The starting design is a 63-residue, two-helix minibinder that lies against a helical stretch of its target, subunit IIA of a PTS lactose/cellobiose transporter from Bacillota.

Target sequence: MTDKNVKNNKNETSVDDAKYLTAFQVISTAGDARSSAMEATKKAREFKFNEAEDLLKEANETLIKSHNIQTSLLTDEANGKKNDINIILIHALDHLTMATMAIDDAKEFISLYKMIYDLKNK

Starting binder: DEQIRRYIRALRRMFKVEEKLDVARREYLIADEDERAEILEEIQGYEEEIEEIKAELRRIKNE

Backbone model:
């Protein structure tokens, strides 16, 4: 006879698990956006501007997805566990900020390398 | 070229402010309640400064 290991899931615990998963999704997609922006900068340094612009577009689209996920997380945050959830939310916000800054930096590097390229080819 | 030199100087200023902003955000995470209000003011100031430098970069690019 086989013993059953049926676990009772509390709604409170299940909600906390979903919030942690959502916060990690924000962190992961923000990291993807940041990575694409950094690659765009590398392509711009190589004067591959079409590739750089495509990567920057991808980074922006991914950042928008990450931002939308975080908006959903903040909407659902009302009565979660304060200490643990607040730390995860702060980390998610930090990753969104880093991705935003990387995209802004990539835009400026693309502009700079275009100016350098134009000067070299006049 | 003076345009490119001005652009590089403004971009270096932006990176310095971004570094300060990153430090301030990390300090905010570990600060107690008394310190957080001052750190938040610093963060907002750095964010405003970055936006001003971005406007300067756009101006230089369009010259």

Helix 1 makes most of the contact. At one end, binder Q3, I4, Y7 and I8 cover a hydrophobic patch formed by target L112, M115, I116 and L119. The helix then passes target E108, F109, D105 and M101 and reaches I90, while helix 2 adds a salt bridge from binder K54 to target D104. Throughout, residues numbered 90 and up belong to the target. The structures are computed, not measured, and so is every call on whether a change helps, hurts or preserves binding.

The first mutant is F15L, in helix 1, where the phenylalanine rests against target D105 and F109. Against the target, F15L makes for a much better predicted binder. The leucine keeps the D105 contact and gives up F109. Losing a contact doesn't explain a gain, though a smaller side chain may let the helix settle more comfortably. This becomes the working design.

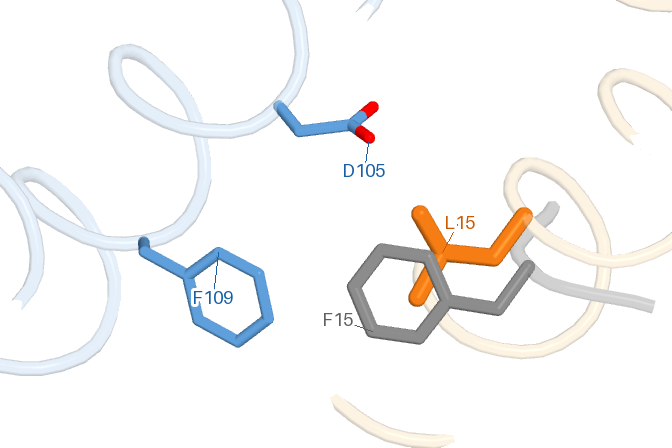
F15L, with the old side chain in gray, the new one in orange, and target D105 and F109 in blue. Throughout, dashed lines are the polar contacts of just the one model drawn; the text goes by what most predictions agree on, which may be fewer bonds.

Next is Y7F. The tyrosine hydrogen-bonds to target E108 and lays its ring against L112 and M115. The computed verdict is strongly destabilizing for binding, and the mutant has no reliable bound pose. Phenylalanine lacks only the hydroxyl, so the likely cause is the lost hydrogen bond to the E108 carboxylate. Y7 stays.

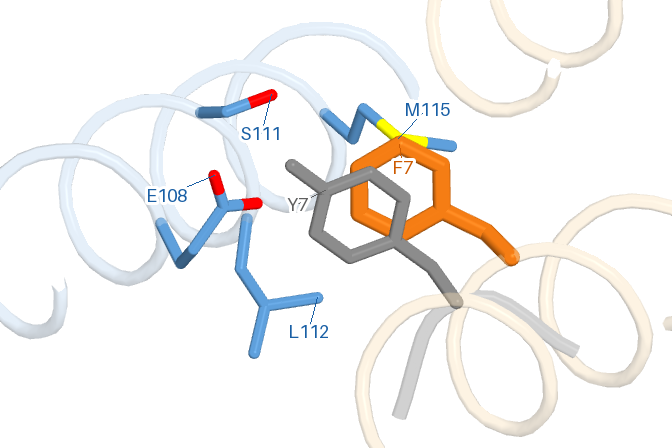
Y7F, shown with target E108, S111, L112 and M115.

One turn along helix 1, L11H replaces a leucine that sits against target E108 and F109. This change is expected to weaken the complex greatly, and it is dropped. The binder can't be placed with confidence, so there are no new contacts to read. A flat, polar imidazole is probably a poor substitute for an aliphatic group beside F109.

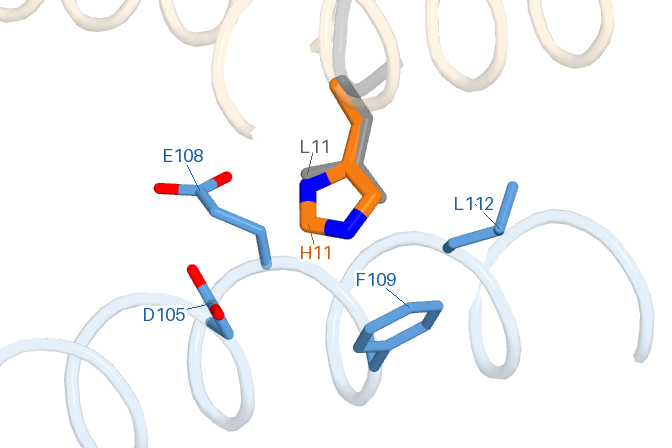
L11H laid onto the earlier design's pose, with target D105, E108, F109 and L112.

L11M changes the same leucine, the one touching E108 and F109, to methionine. It makes for a far worse binder in the prediction, again without a dependable pose. Methionine is nonpolar and similar in size, so hydrophobicity alone doesn't seem to be enough. The site may need leucine's branched, less flexible shape.

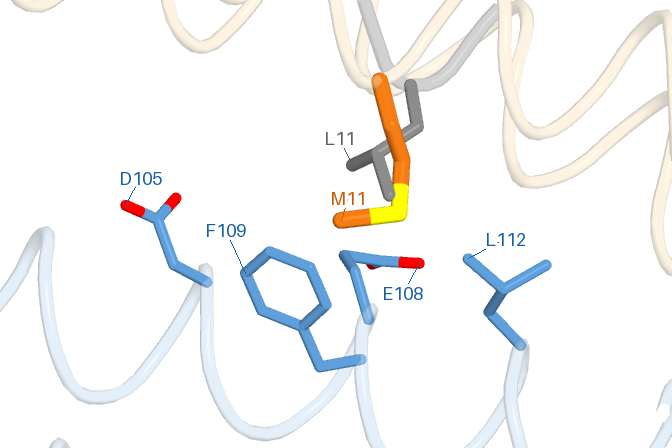
L11M beside target D105, E108, F109 and L112.

Y7I and E18Q come as a pair. Y7 contacts target E108, L112 and M115, while binder E18, midway along helix 1, leans on M101 and sits near the like charge of D105. The pair is judged highly destabilizing for the modelled complex, and no trustworthy pose emerges. Given Y7F, losing the tyrosine could account for this alone. Any benefit from neutralizing E18 would be masked, and neither change is kept.

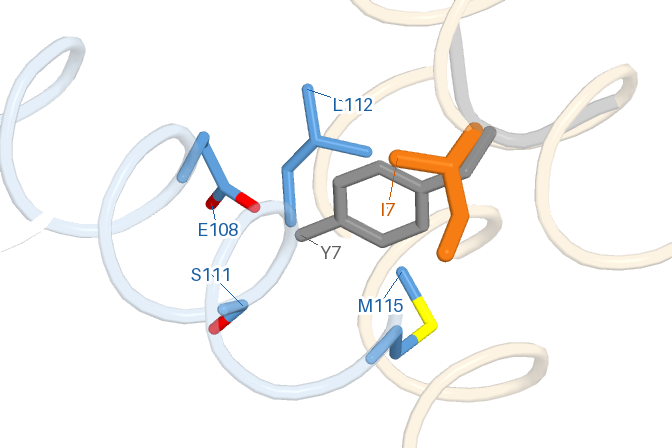
Y7I laid onto the earlier design's pose, with target E108, S111, L112 and M115.

Y7L, on its own, puts leucine in place of the ring that covers L112 and M115 and the hydroxyl that reaches E108. Expect a much weaker complex with this one. Its placement on the target is uncertain too. Leucine should suit the hydrophobic neighbors, but like phenylalanine and isoleucine it has no side-chain donor for E108, which is probably the shared problem.

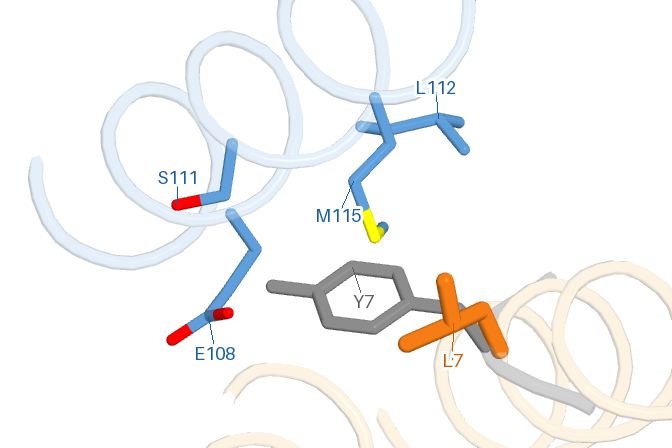
Y7L overlaid on the earlier design's pose, among target E108, S111, L112 and M115.

L11A trims the leucine lying against E108 and F109 to a methyl group. The result is a far poorer predicted binder, with no well-defined pose. Alanine presumably leaves a gap in the interface. With polar, flexible and small replacements all faring badly, a close steric fit is the simplest reading, and the working design still carries only F15L.

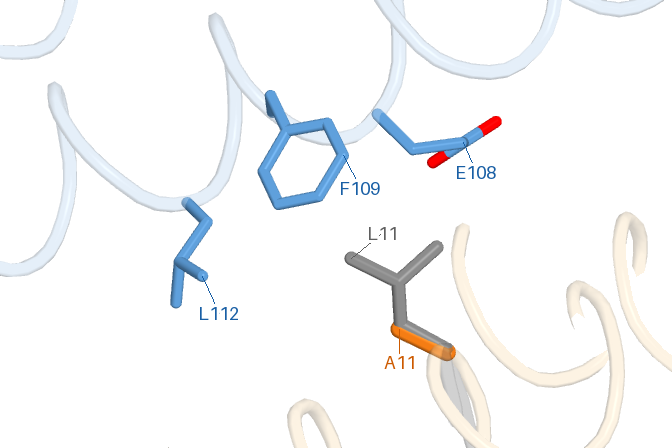
L11A placed on the earlier design's pose, with target E108, F109 and L112.

Farther down helix 1, D22V replaces an aspartate that lies close to target D94. The verdict from the calculation is stabilizing for binding. Valine packs against target M101, and neighboring binder L21 regains an M101 contact that it had in the starting design. The change probably both relieves repulsion between two carboxylates and offers the methionine a nonpolar surface. D22V joins the working design.

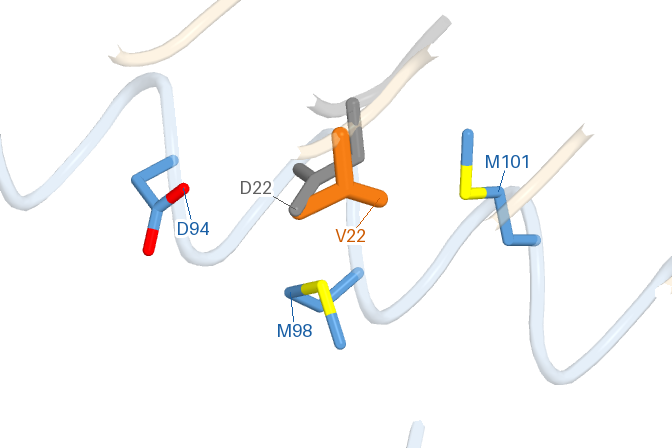
D22V with target D94, M98 and M101.

L21M alters that neighboring leucine, which now rests on M101. It is expected to leave the complex about as stable as before. The new methionine only grazes M101, which suggests that close packing from position 21 contributes little. The working design keeps its leucine.

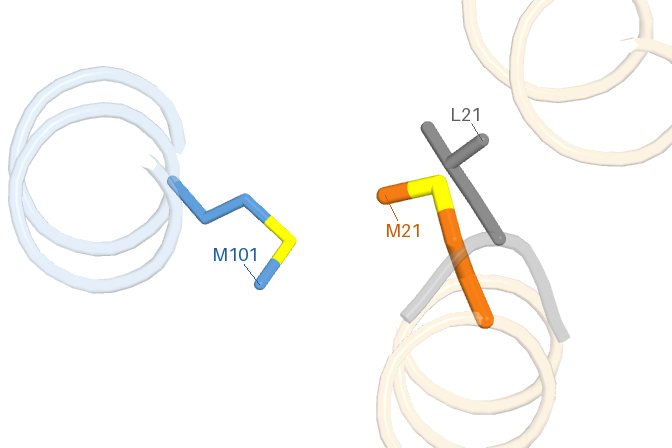
L21M next to target M101.

E18S with L57K changes both helices at once. Binder E18 touches M101 near D105, and binder L57, on helix 2, lies against target E108. Together they make for a much worse predicted binder, one that can't be positioned reliably. Lysine beside a glutamate looks attractive on paper, but it may sacrifice packing on the nonpolar stem of E108, and serine may be too short to reach M101. The blame can't be assigned to either, and both are discarded.

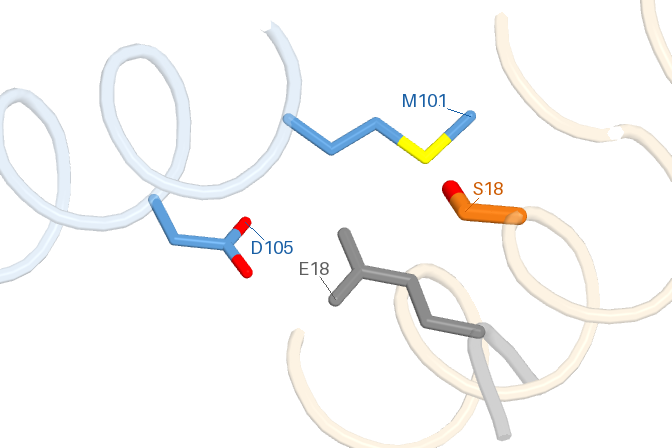
E18S with target M101 and D105.

L21F swaps the leucine on M101 for an aromatic ring. The computed verdict is roughly neutral for binding. Phenylalanine keeps the M101 contact, and binder R25 picks up a hydrogen bond to target T97, with no clear net benefit. Position 21 appears to tolerate several hydrophobic shapes, in contrast to position 11. The change isn't carried forward.

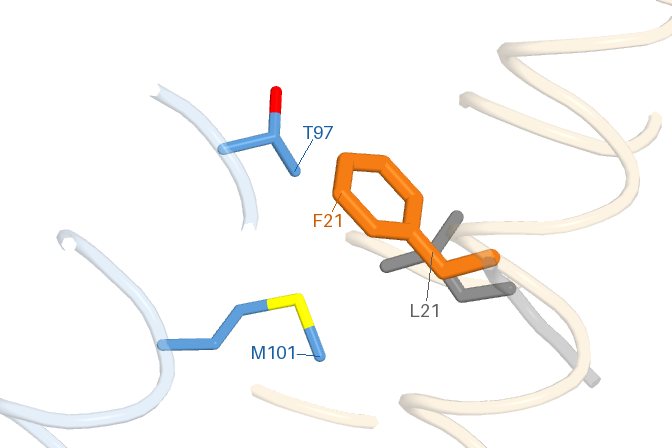
L21F alongside target T97 and M101.

V22W puts the largest side chain where valine touches M101. Predicted binding stays about the same, so valine remains. The tryptophan does contact D94, T97 and M101, and it hydrogen-bonds to D94. Perhaps the cost of fitting the indole and stripping water from the carboxylate cancels those gains. A larger footprint is not automatically a better one.

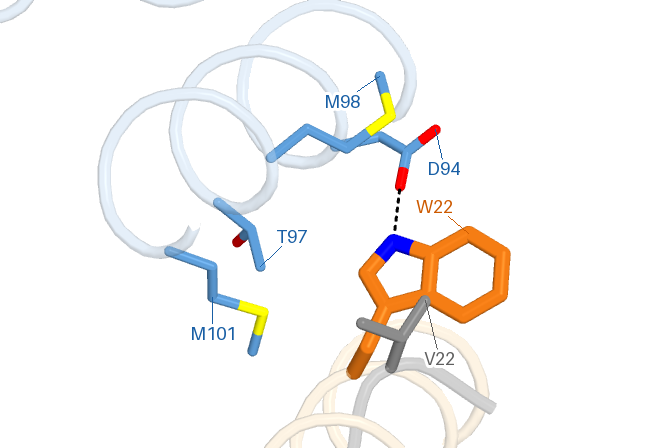
V22W with target D94, T97, M98 and M101.

On helix 2, L57M replaces the leucine that leans on target E108. This makes for a worse binder in the model, and L57 stays. Methionine still lies against E108, so the contacts don't explain the drop. One possibility is that its more flexible chain pays more to hold the same position.

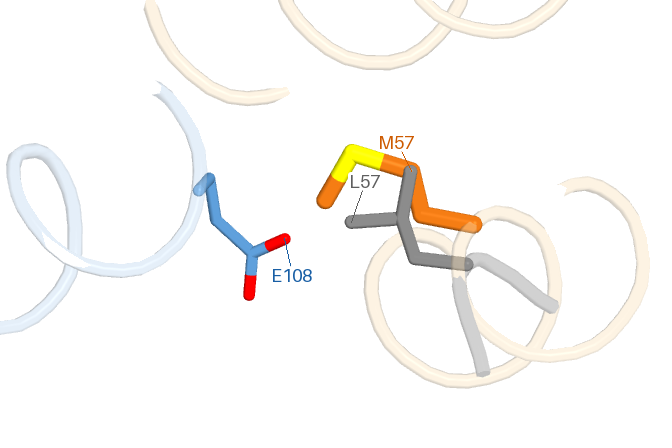
L57M beside target E108.

M14Q changes a helix 1 methionine that only brushes target D105 and E108. It is computed to be destabilizing for binding and is not kept. Glutamine brushes the same residues, so the contacts offer no explanation here either. Methionine might support nearby interface side chains, or the packing between the binder's helices, in a way a polar amide can't.

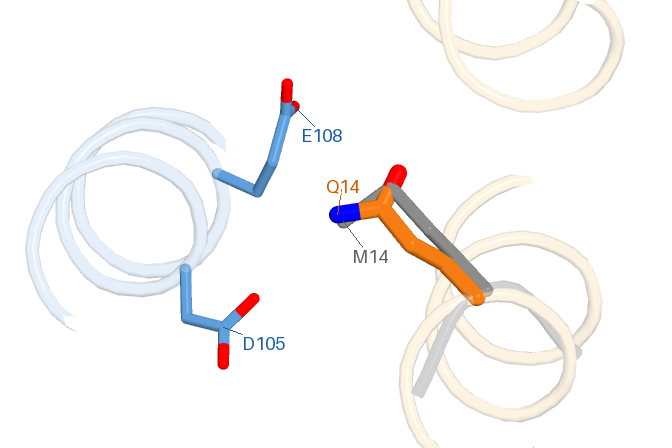
M14Q with target D105 and E108.

V22L and L29Y are made together in helix 1, where V22 rests on target M101 and L29 on target I90. The pair is expected to strengthen the complex. L22 now packs against T97 and M98 in place of M101, while Y29 keeps I90 and also reaches L93. Both larger side chains plausibly cover more nonpolar surface at this end of the site, but neither was tested alone, so the credit goes to the pair. Both enter the working design.

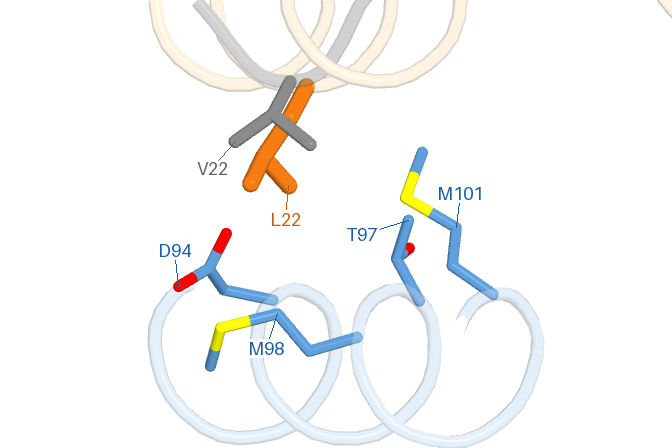
V22L among target D94, T97, M98 and M101.

K61N, near the end of helix 2, replaces a lysine that hydrogen-bonds to target S111. The change makes for an essentially unchanged predicted binder. Asparagine loses that bond and only skims M115. A hydrogen bond from a flexible lysine at the edge of the site is probably worth little, since water can compete for it. K61 is retained.

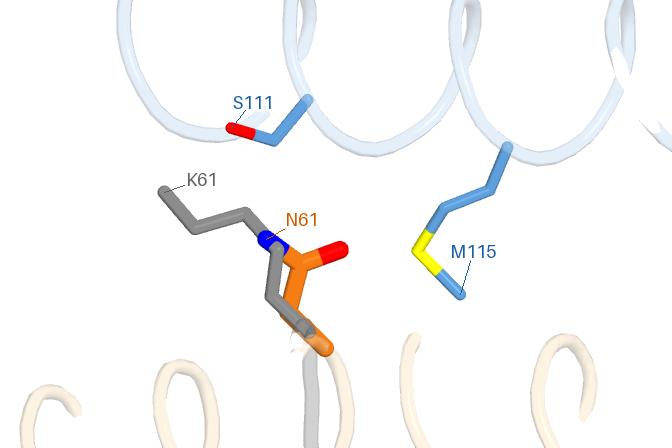
K61N with target S111 and M115.

The best design overall therefore carries F15L, D22L (by way of valine) and L29Y. It is predicted to bind far better than the start, and its interface is modelled with confidence.

Final binder: DEQIRRYIRALRRMLKVEEKLLVARREYYIADEDERAEILEEIQGYEEEIEEIKAELRRIKNE

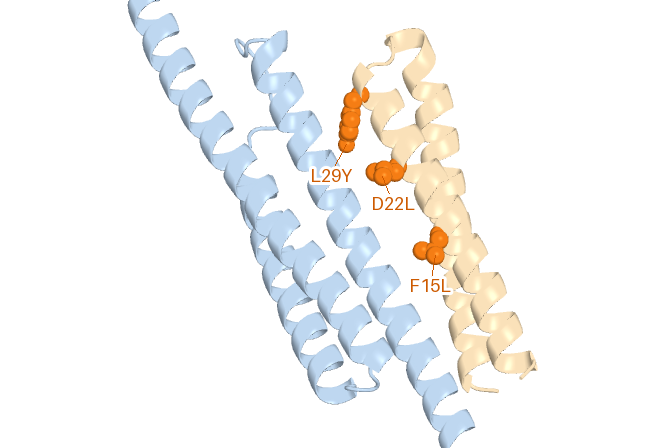
The whole final complex, with the target in pale blue, the binder in pale orange, and side chains that differ from the start as orange spheres.

For this target, the predictions favor a helix anchored by tyrosine at binder position 7 and leucine at 11. The tyrosine donates a hydrogen bond to target E108 while covering L112 and M115, and the leucine fits against E108 and F109. Around them, leucine is preferred to phenylalanine at 15, methionine to glutamine at 14, and leucine to methionine at 57. Binder I4 and I8 on the hydrophobic patch and the K54 salt bridge to target D104 are present in both the starting and final models, though they were never varied.

Toward the other end, the predictions favor an uncharged, hydrophobic residue at 22, with the best result coming from leucine there together with tyrosine at 29, spanning target I90, L93, T97 and M98. In the final model, target D94 also forms a salt bridge with binder R26. There appears to be room to vary 21 among hydrophobic residues, and 61 accepts asparagine. What the predictions disfavor is losing the hydroxyl at 7, reshaping 11, treating methionine as a free swap for leucine around E108, or pointing a carboxylate at D94.